# Following a nanobody through its mutants

Our target is a bacterial N-acetylmuramoyl-L-alanine amidase: MIMRTITLIIIHCSATPEGRRLDFETCRRDHIRHRGFTDIGYHFYITRDGEIHRGRPLEKVGAHCKNHNRHSIGICYEGGLSEDCTPADTRTLMQKGSMLALLRELRLLFPKALIVGHHDLNPVKPCPCFDAVKEYRF

Our starting nanobody, numbered sequentially rather than by an antibody scheme: QLQLVESGGGLVQAGGSLRLSCTASGSYARMGWFRQGPGKEREFVASIYWSVDVAYYADSVKGRFTISRDNAKNTLYLQMNSLKSEDTAVYYCAARVSLLGNSDFDHWGKGTRVTVSS

Computed backbone of the complex, before any changes:
């Protein structure tokens, strides 16, 4: 059971170029070792094959969006850069399907939460490199 | 509470086809097929997230097997074409009630046997 009030579901990308892998365990280790987090900062991580990996438990505060962690769920997809490392919507068909399925279930649990991209809260970032507000208007 | 009932298994010659069915009695976020060959561990075959039309396949079956669903009948299908002897296994329907809980499939059918003879 969730003990936190959730008002935001925030979509991120890993900023990983096409052709390069960032699997769940590597992402988690980077967050722990390099960033000093106690666990991966996201609640969910979606690899390029569309598999949904469970990050932090929903009742735990994430570490994915400064000033917005306490009341949010963070979802990250692997990708967000083209092969030449420029921001791009690199979501695979499988990632798009998995993200939509996950968001539909989260919507049932948190019906009043807004679904936004990281860019919508921090405009200097291109993350998640697509317009999440427009795409998930449901 | 959730029941999964498989059917459609049988004996088929290599190169042949079978269609498996799995009828469910409840609602779930993800369903899929697993198989266990003689002396082997159970392995993933294919799955779908019930709310979307995107299918996920193990490399060994990609291009030969097609997973699909019928929402009205609450039934999952596996169309198996170009069958090989290494496809011989007991095939299990599996379901995951919620994407928000643990990551494992938590409901399993009894299985249906598929035997591919050469």

Every structure and binding effect here is computed, not measured.

## 1. Positions 54 and 106

We begin with two binder replacements, V to F at position 54 and D to E at position 106. V54 grazes target L93, M94 and G97; D106 has no lasting contact. Predicted association is disfavored relative to the start. F54 rests against target L93 and G97, while binder V52 loses G97, perhaps crowded out by the ring.

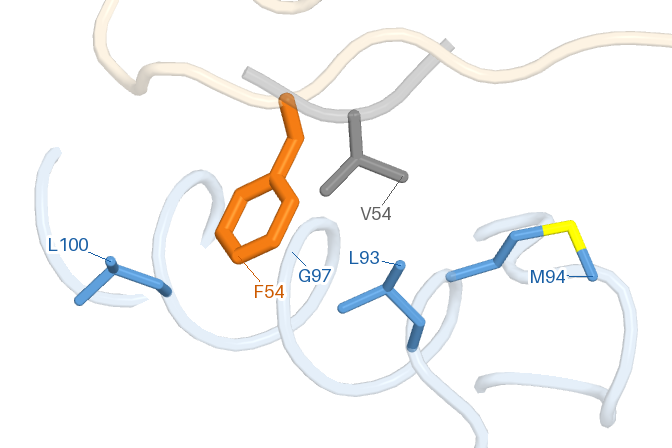
V (gray) to F (orange) at position 54, with target L93, M94, G97 and L100 (blue). The close-ups each come from a single predicted structure, whose polar contacts are dashed; only those that persist from model to model count as bonds in the text.

## 2. Positions 98 and 100

Next, S to T at position 98 and L to W at position 100. The serine hydrogen-bonds to target E105; the leucine lies against E105, L106 and L109 and makes a backbone hydrogen bond with R54. The pair likely disfavors complex formation strongly. No reliable binding arrangement emerges; tryptophan may be too bulky here.

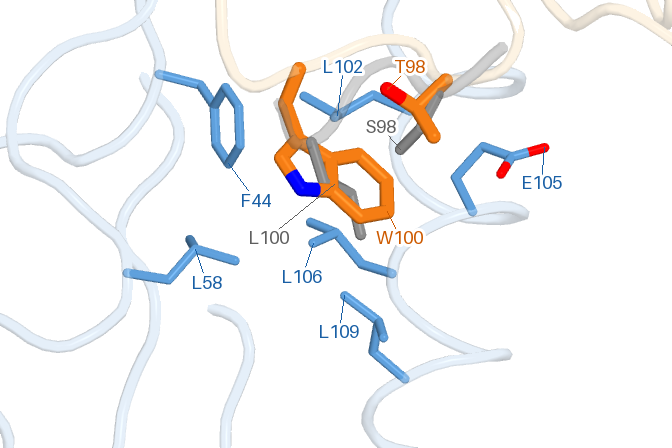
T98 and W100, with target F44, E105, L106 and L109.

## 3. Positions 30 and 56

Now R to W at position 30 and Y to W at position 56. R30 forms a salt bridge with target E51; Y56 touches G50 and hydrogen-bonds to target M94 and S98. This mutant is predicted to bind far less strongly. Its placement is uncertain, and losing either the charge or the hydroxyl could be responsible.

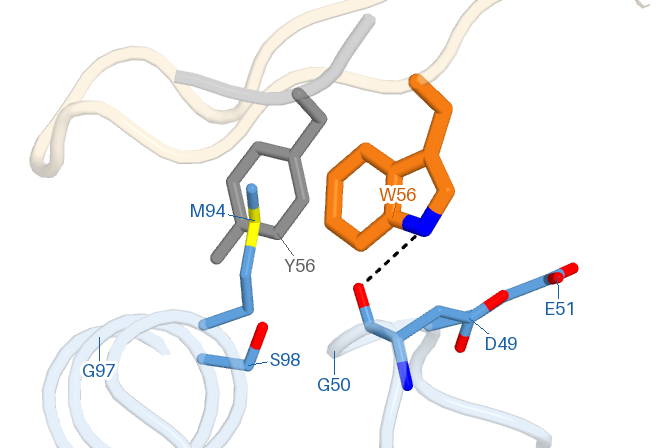
Y to W at position 56, with target G50, M94 and S98.

## 4. Positions 97 and 102

Take V to T at position 97 and N to D at position 102. V97 has no stable partner, and N102 brushes target R54. Should we adopt these, we expect the target to be held more weakly. With no trustworthy pose, the contacts cannot tell us why.

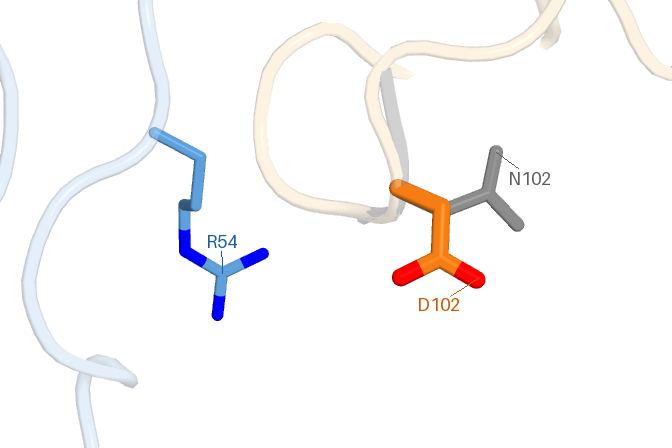
N to D at position 102, with target R54.

## 5. Positions 30 and 49

Consider R to Y at position 30 and Y to S at position 49. R30 pairs with target E51, and Y49 leans on target I52, S98 and A101. Swap these in and we get a much weaker predicted binder. It finds no convincing position; serine probably cannot cover the surface the ring does.

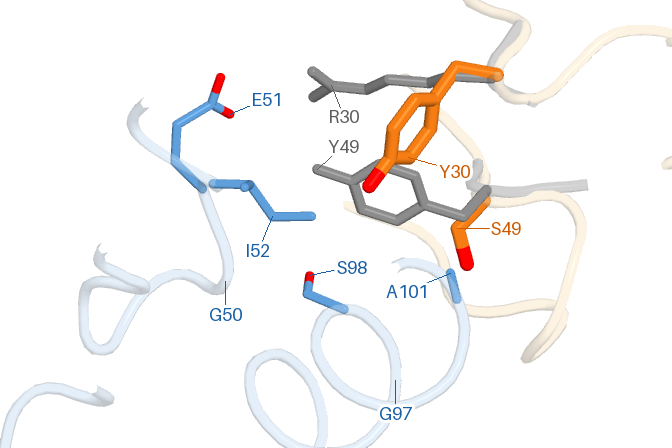
Y30 and S49 overlaid on the earlier pose, with target E51, I52, S98 and A101.

## 6. Positions 50 and 101

Here we have W to R at position 50 and G to L at position 101. W50 makes no persistent contact; G101 has a backbone hydrogen bond with target R54. When we model these, the complex is stabilized, so both carry forward.

L101 keeps that bond, and R50 remains unengaged. Binder Y49 trades target I52 for a hydrogen bond to target S98, binder L100 gains target F44, and binder Y56 loses target G50. The benefit may come from this resettling, but we cannot credit either replacement alone.

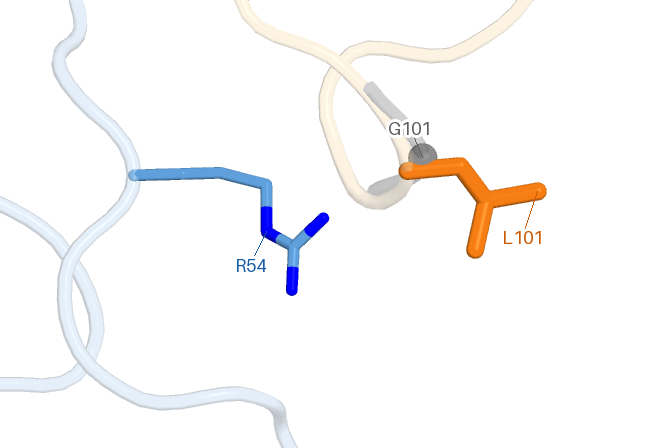
G to L at position 101, with target R54.

## 7. Positions 100 and 101

Now L to W at position 100 and L to I at position 101. The first leucine nestles against target F44, L58, E105 and L106; the second bonds to R54 through the backbone. Predicted association is strongly disfavored relative to the best design so far. The pose is unresolved, and again tryptophan may overfill the hydrophobic patch.

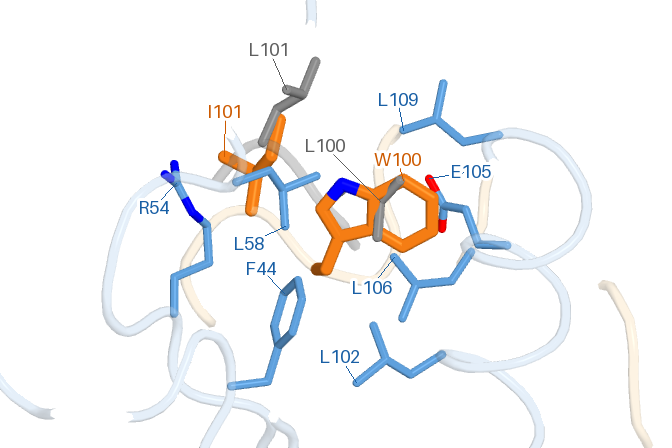
W100 and I101 overlaid on the earlier pose, with target F44, R54, L58 and L106.

## 8. Positions 29 and 102

Next come A to S at position 29 and N to D at position 102. A29 skims target E105, and N102 skims R54. Together they likely disfavor complex formation by a wide margin. We get no dependable pose, and such faint original contacts leave the loss unexplained.

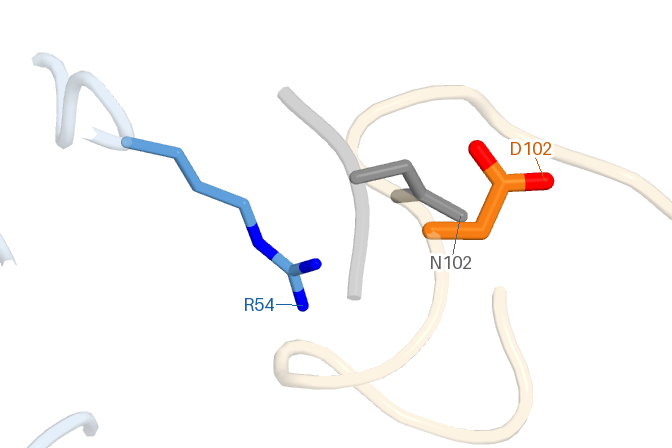
N to D at position 102, with target R54.

## 9. Positions 29 and 102

This mutant pairs A to S at position 29 with N to S at position 102, starting from the same light contacts. It is predicted to bind more strongly, and we keep both replacements.

S29 now hydrogen-bonds to target E105, which plausibly helps, while S102 still only grazes R54. Notice that this mutant and the previous one differ only at position 102, so the predictions clearly prefer serine to aspartate there.

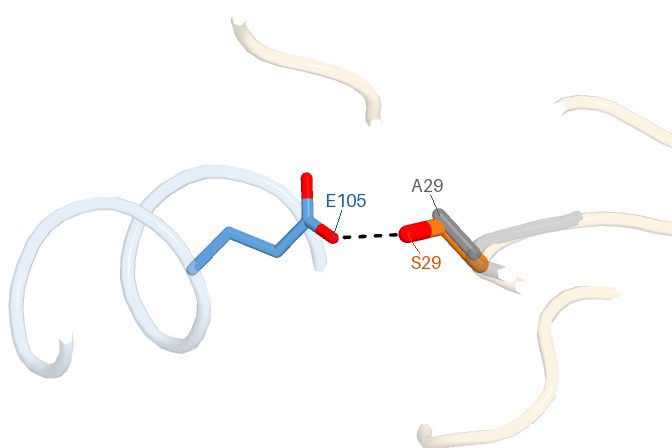
A to S at position 29, with target E105.

## 10. Positions 29 and 103

Take S to Y at position 29 and S to E at position 103. S29 bonds to target E105, and S103 lightly meets R54. Should we adopt these, the modeled hold becomes far weaker. No clear pose results; perhaps tyrosine cannot fit where a small hydroxyl does.

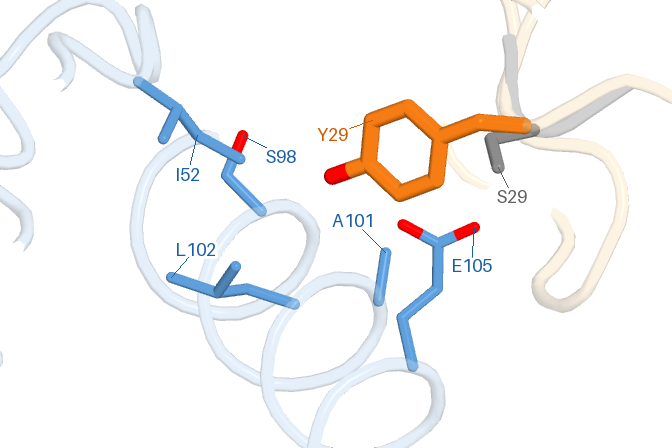
S to Y at position 29, overlaid on the earlier pose, with target I52, L102 and E105.

## 11. Positions 100 and 102

Consider L to F at position 100 and S to E at position 102. The leucine sits against target E105, L106 and L109; the serine brushes R54. Swap these in and the binder ends up much weaker in the prediction, with no settled placement. Both recurring suspects are present: a ring at 100 and an acid at 102.

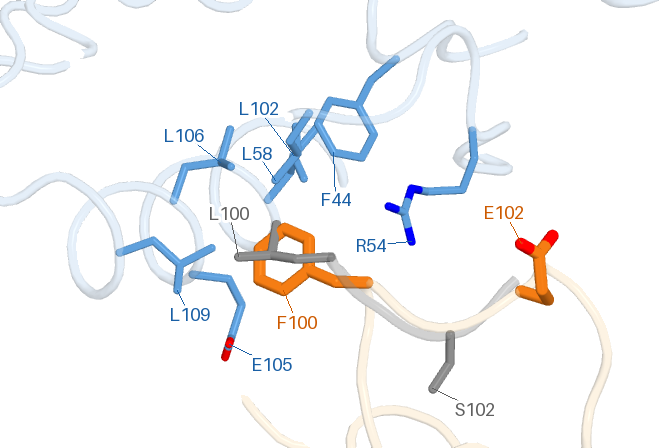
F100 and E102, with target R54, E105, L106 and L109.

## 12. Positions 29 and 56

Now S to R at position 29 and Y to T at position 56. S29 bonds to target E105; Y56 lies on target M94 and hydrogen-bonds to its backbone and to target S98. When modeled, the complex is greatly destabilized.

R29 gains a salt bridge with target E105, but the binder shifts. T56 bonds to target E51 instead, and binder Y49 loses target S98 and A101. Threonine is probably too short to anchor that helix.

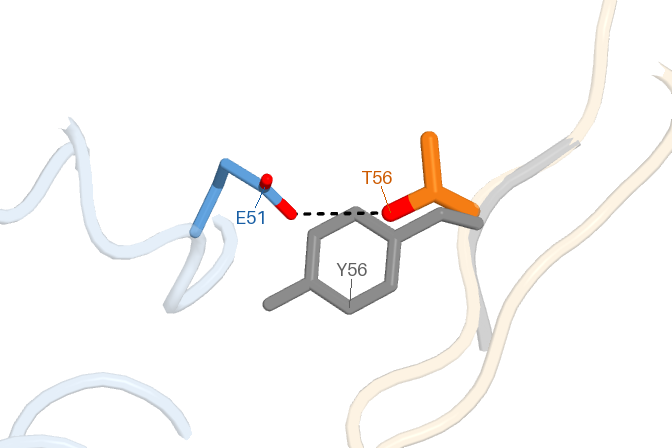
Y to T at position 56, with target E51 and the old binder overlaid on the new pose.

## 13. Positions 49 and 56

Here are Y to K at position 49 and Y to N at position 56. Both tyrosines hydrogen-bond to target S98, and between them they cover target M94 and A101. Predicted association is heavily disfavored relative to the best design so far. No credible pose appears, suggesting that polar groups cannot stand in for these rings.

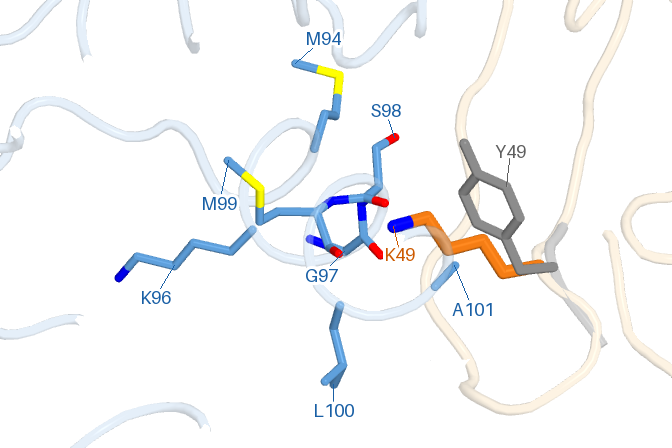
Y to K at position 49, overlaid on the earlier pose, with target M94, S98 and A101.

## 14. Positions 97 and 102

Next, V to P at position 97 and S to D at position 102. V97 just reaches target E105, and S102 just reaches R54. These likely disfavor complex formation sharply. P97 has no lasting contact, D102 forms no salt bridge with target R54, and binder Y56 loses its bond to the target's S98 backbone. Proline may distort the loop, though the acid is also suspect.

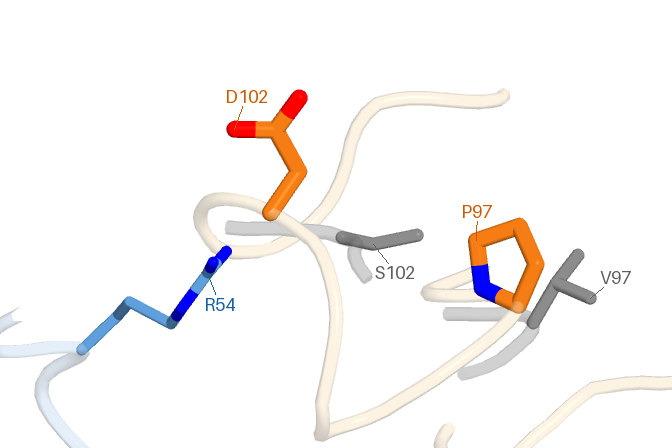
P97 and D102, with target R54.

## 15. Positions 98 and 99

Take S to K at position 98 and L to M at position 99. The serine now only skims target E105; the leucine fits against target A101, L102 and E105, with a backbone hydrogen bond to E105. This mutant is predicted to bind far less strongly. Its position is undetermined; longer side chains may not fit so near the helix.

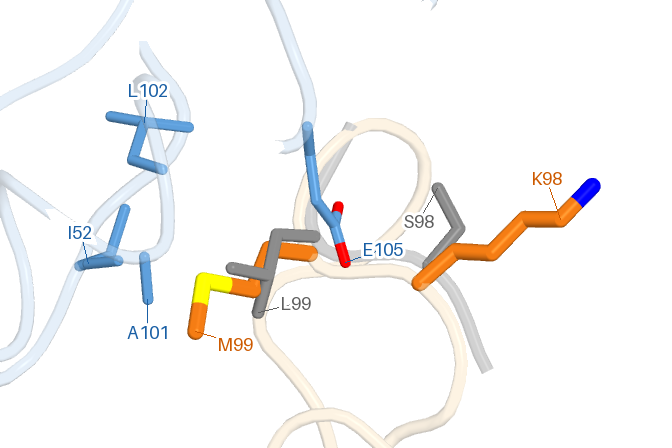
K98 and M99, with target I52, A101, L102 and E105.

## 16. Positions 96 and 101

Consider R to I at position 96 and L to R at position 101. At this point R96 grazes target I52, and L101 grazes R54. Should we adopt these, we expect the target to be held more tightly, so both stay.

I96 has no stable partner, and R101 makes a backbone hydrogen bond with target R54. Binder S103 engages target I52 and R54, and binder V54 settles onto target M94, although binder R30 loses its salt bridge. The loop may simply sit better, through either replacement or both.

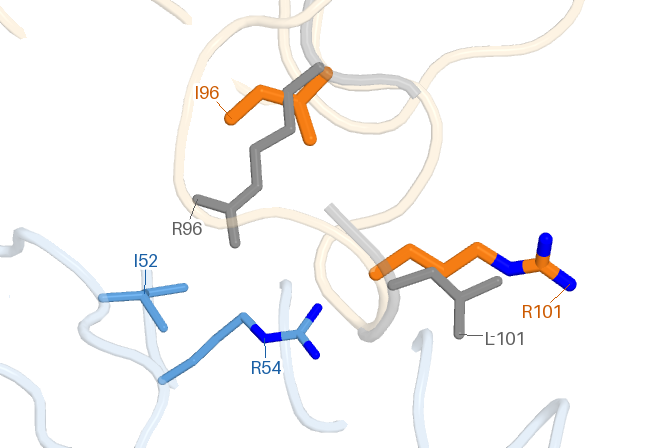
I96 and R101, with target I52 and R54.

## 17. Positions 49 and 51

Now Y to R at position 49 and S to V at position 51. Y49 covers target S98 and A101 and hydrogen-bonds to that serine; S51 has a backbone hydrogen bond with target R104. Swap these in and we get a far weaker predicted binder. It cannot be placed reliably, plausibly because the ring at 49 is gone again.

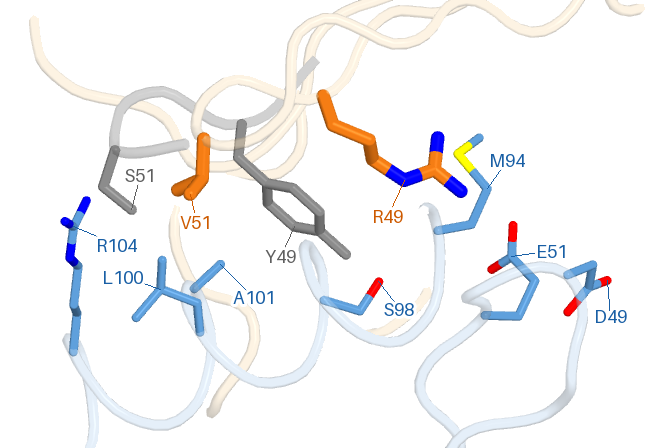
R49 and V51, with target S98, A101 and R104.

## What this target wants

Mutant 16 is our best overall, predicted to bind far better than the start, with a confidently modeled interface. It carries S29, R50, I96, R101 and S102: QLQLVESGGGLVQAGGSLRLSCTASGSYSRMGWFRQGPGKEREFVASIYRSVDVAYYADSVKGRFTISRDNAKNTLYLQMNSLKSEDTAVYYCAAIVSLLRSSDFDHWGKGTRVTVSS

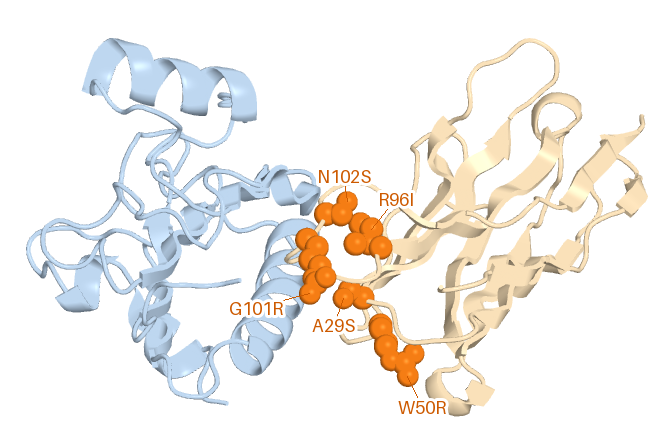
The final complex, with the target pale blue, the binder pale orange and the changed side chains as orange spheres.

So what do the predictions favor? Along the target's helix, they favor tyrosines at binder positions 49 and 56, whose rings cover the surface while their hydroxyls reach target S98. Binder V52 and V54 add compact hydrophobic contacts, and leucines at 99 and 100 continue toward target L109. Small hydroxyl side chains at binder positions 29 and 98 suit target E105.

Beside the helix, binder positions 100, 101 and 103 hold target R54 through hydrogen bonds involving the backbone. That may be why position 101 accepts both leucine and arginine. At 102, serine is favored.

The predictions argue against replacing either tyrosine, putting a ring at 100, or putting an acid at 102, however inviting the nearby target arginine looks. Because replacements come in pairs, most of these warnings rest on recurring patterns; only serine over aspartate at 102 is a direct comparison.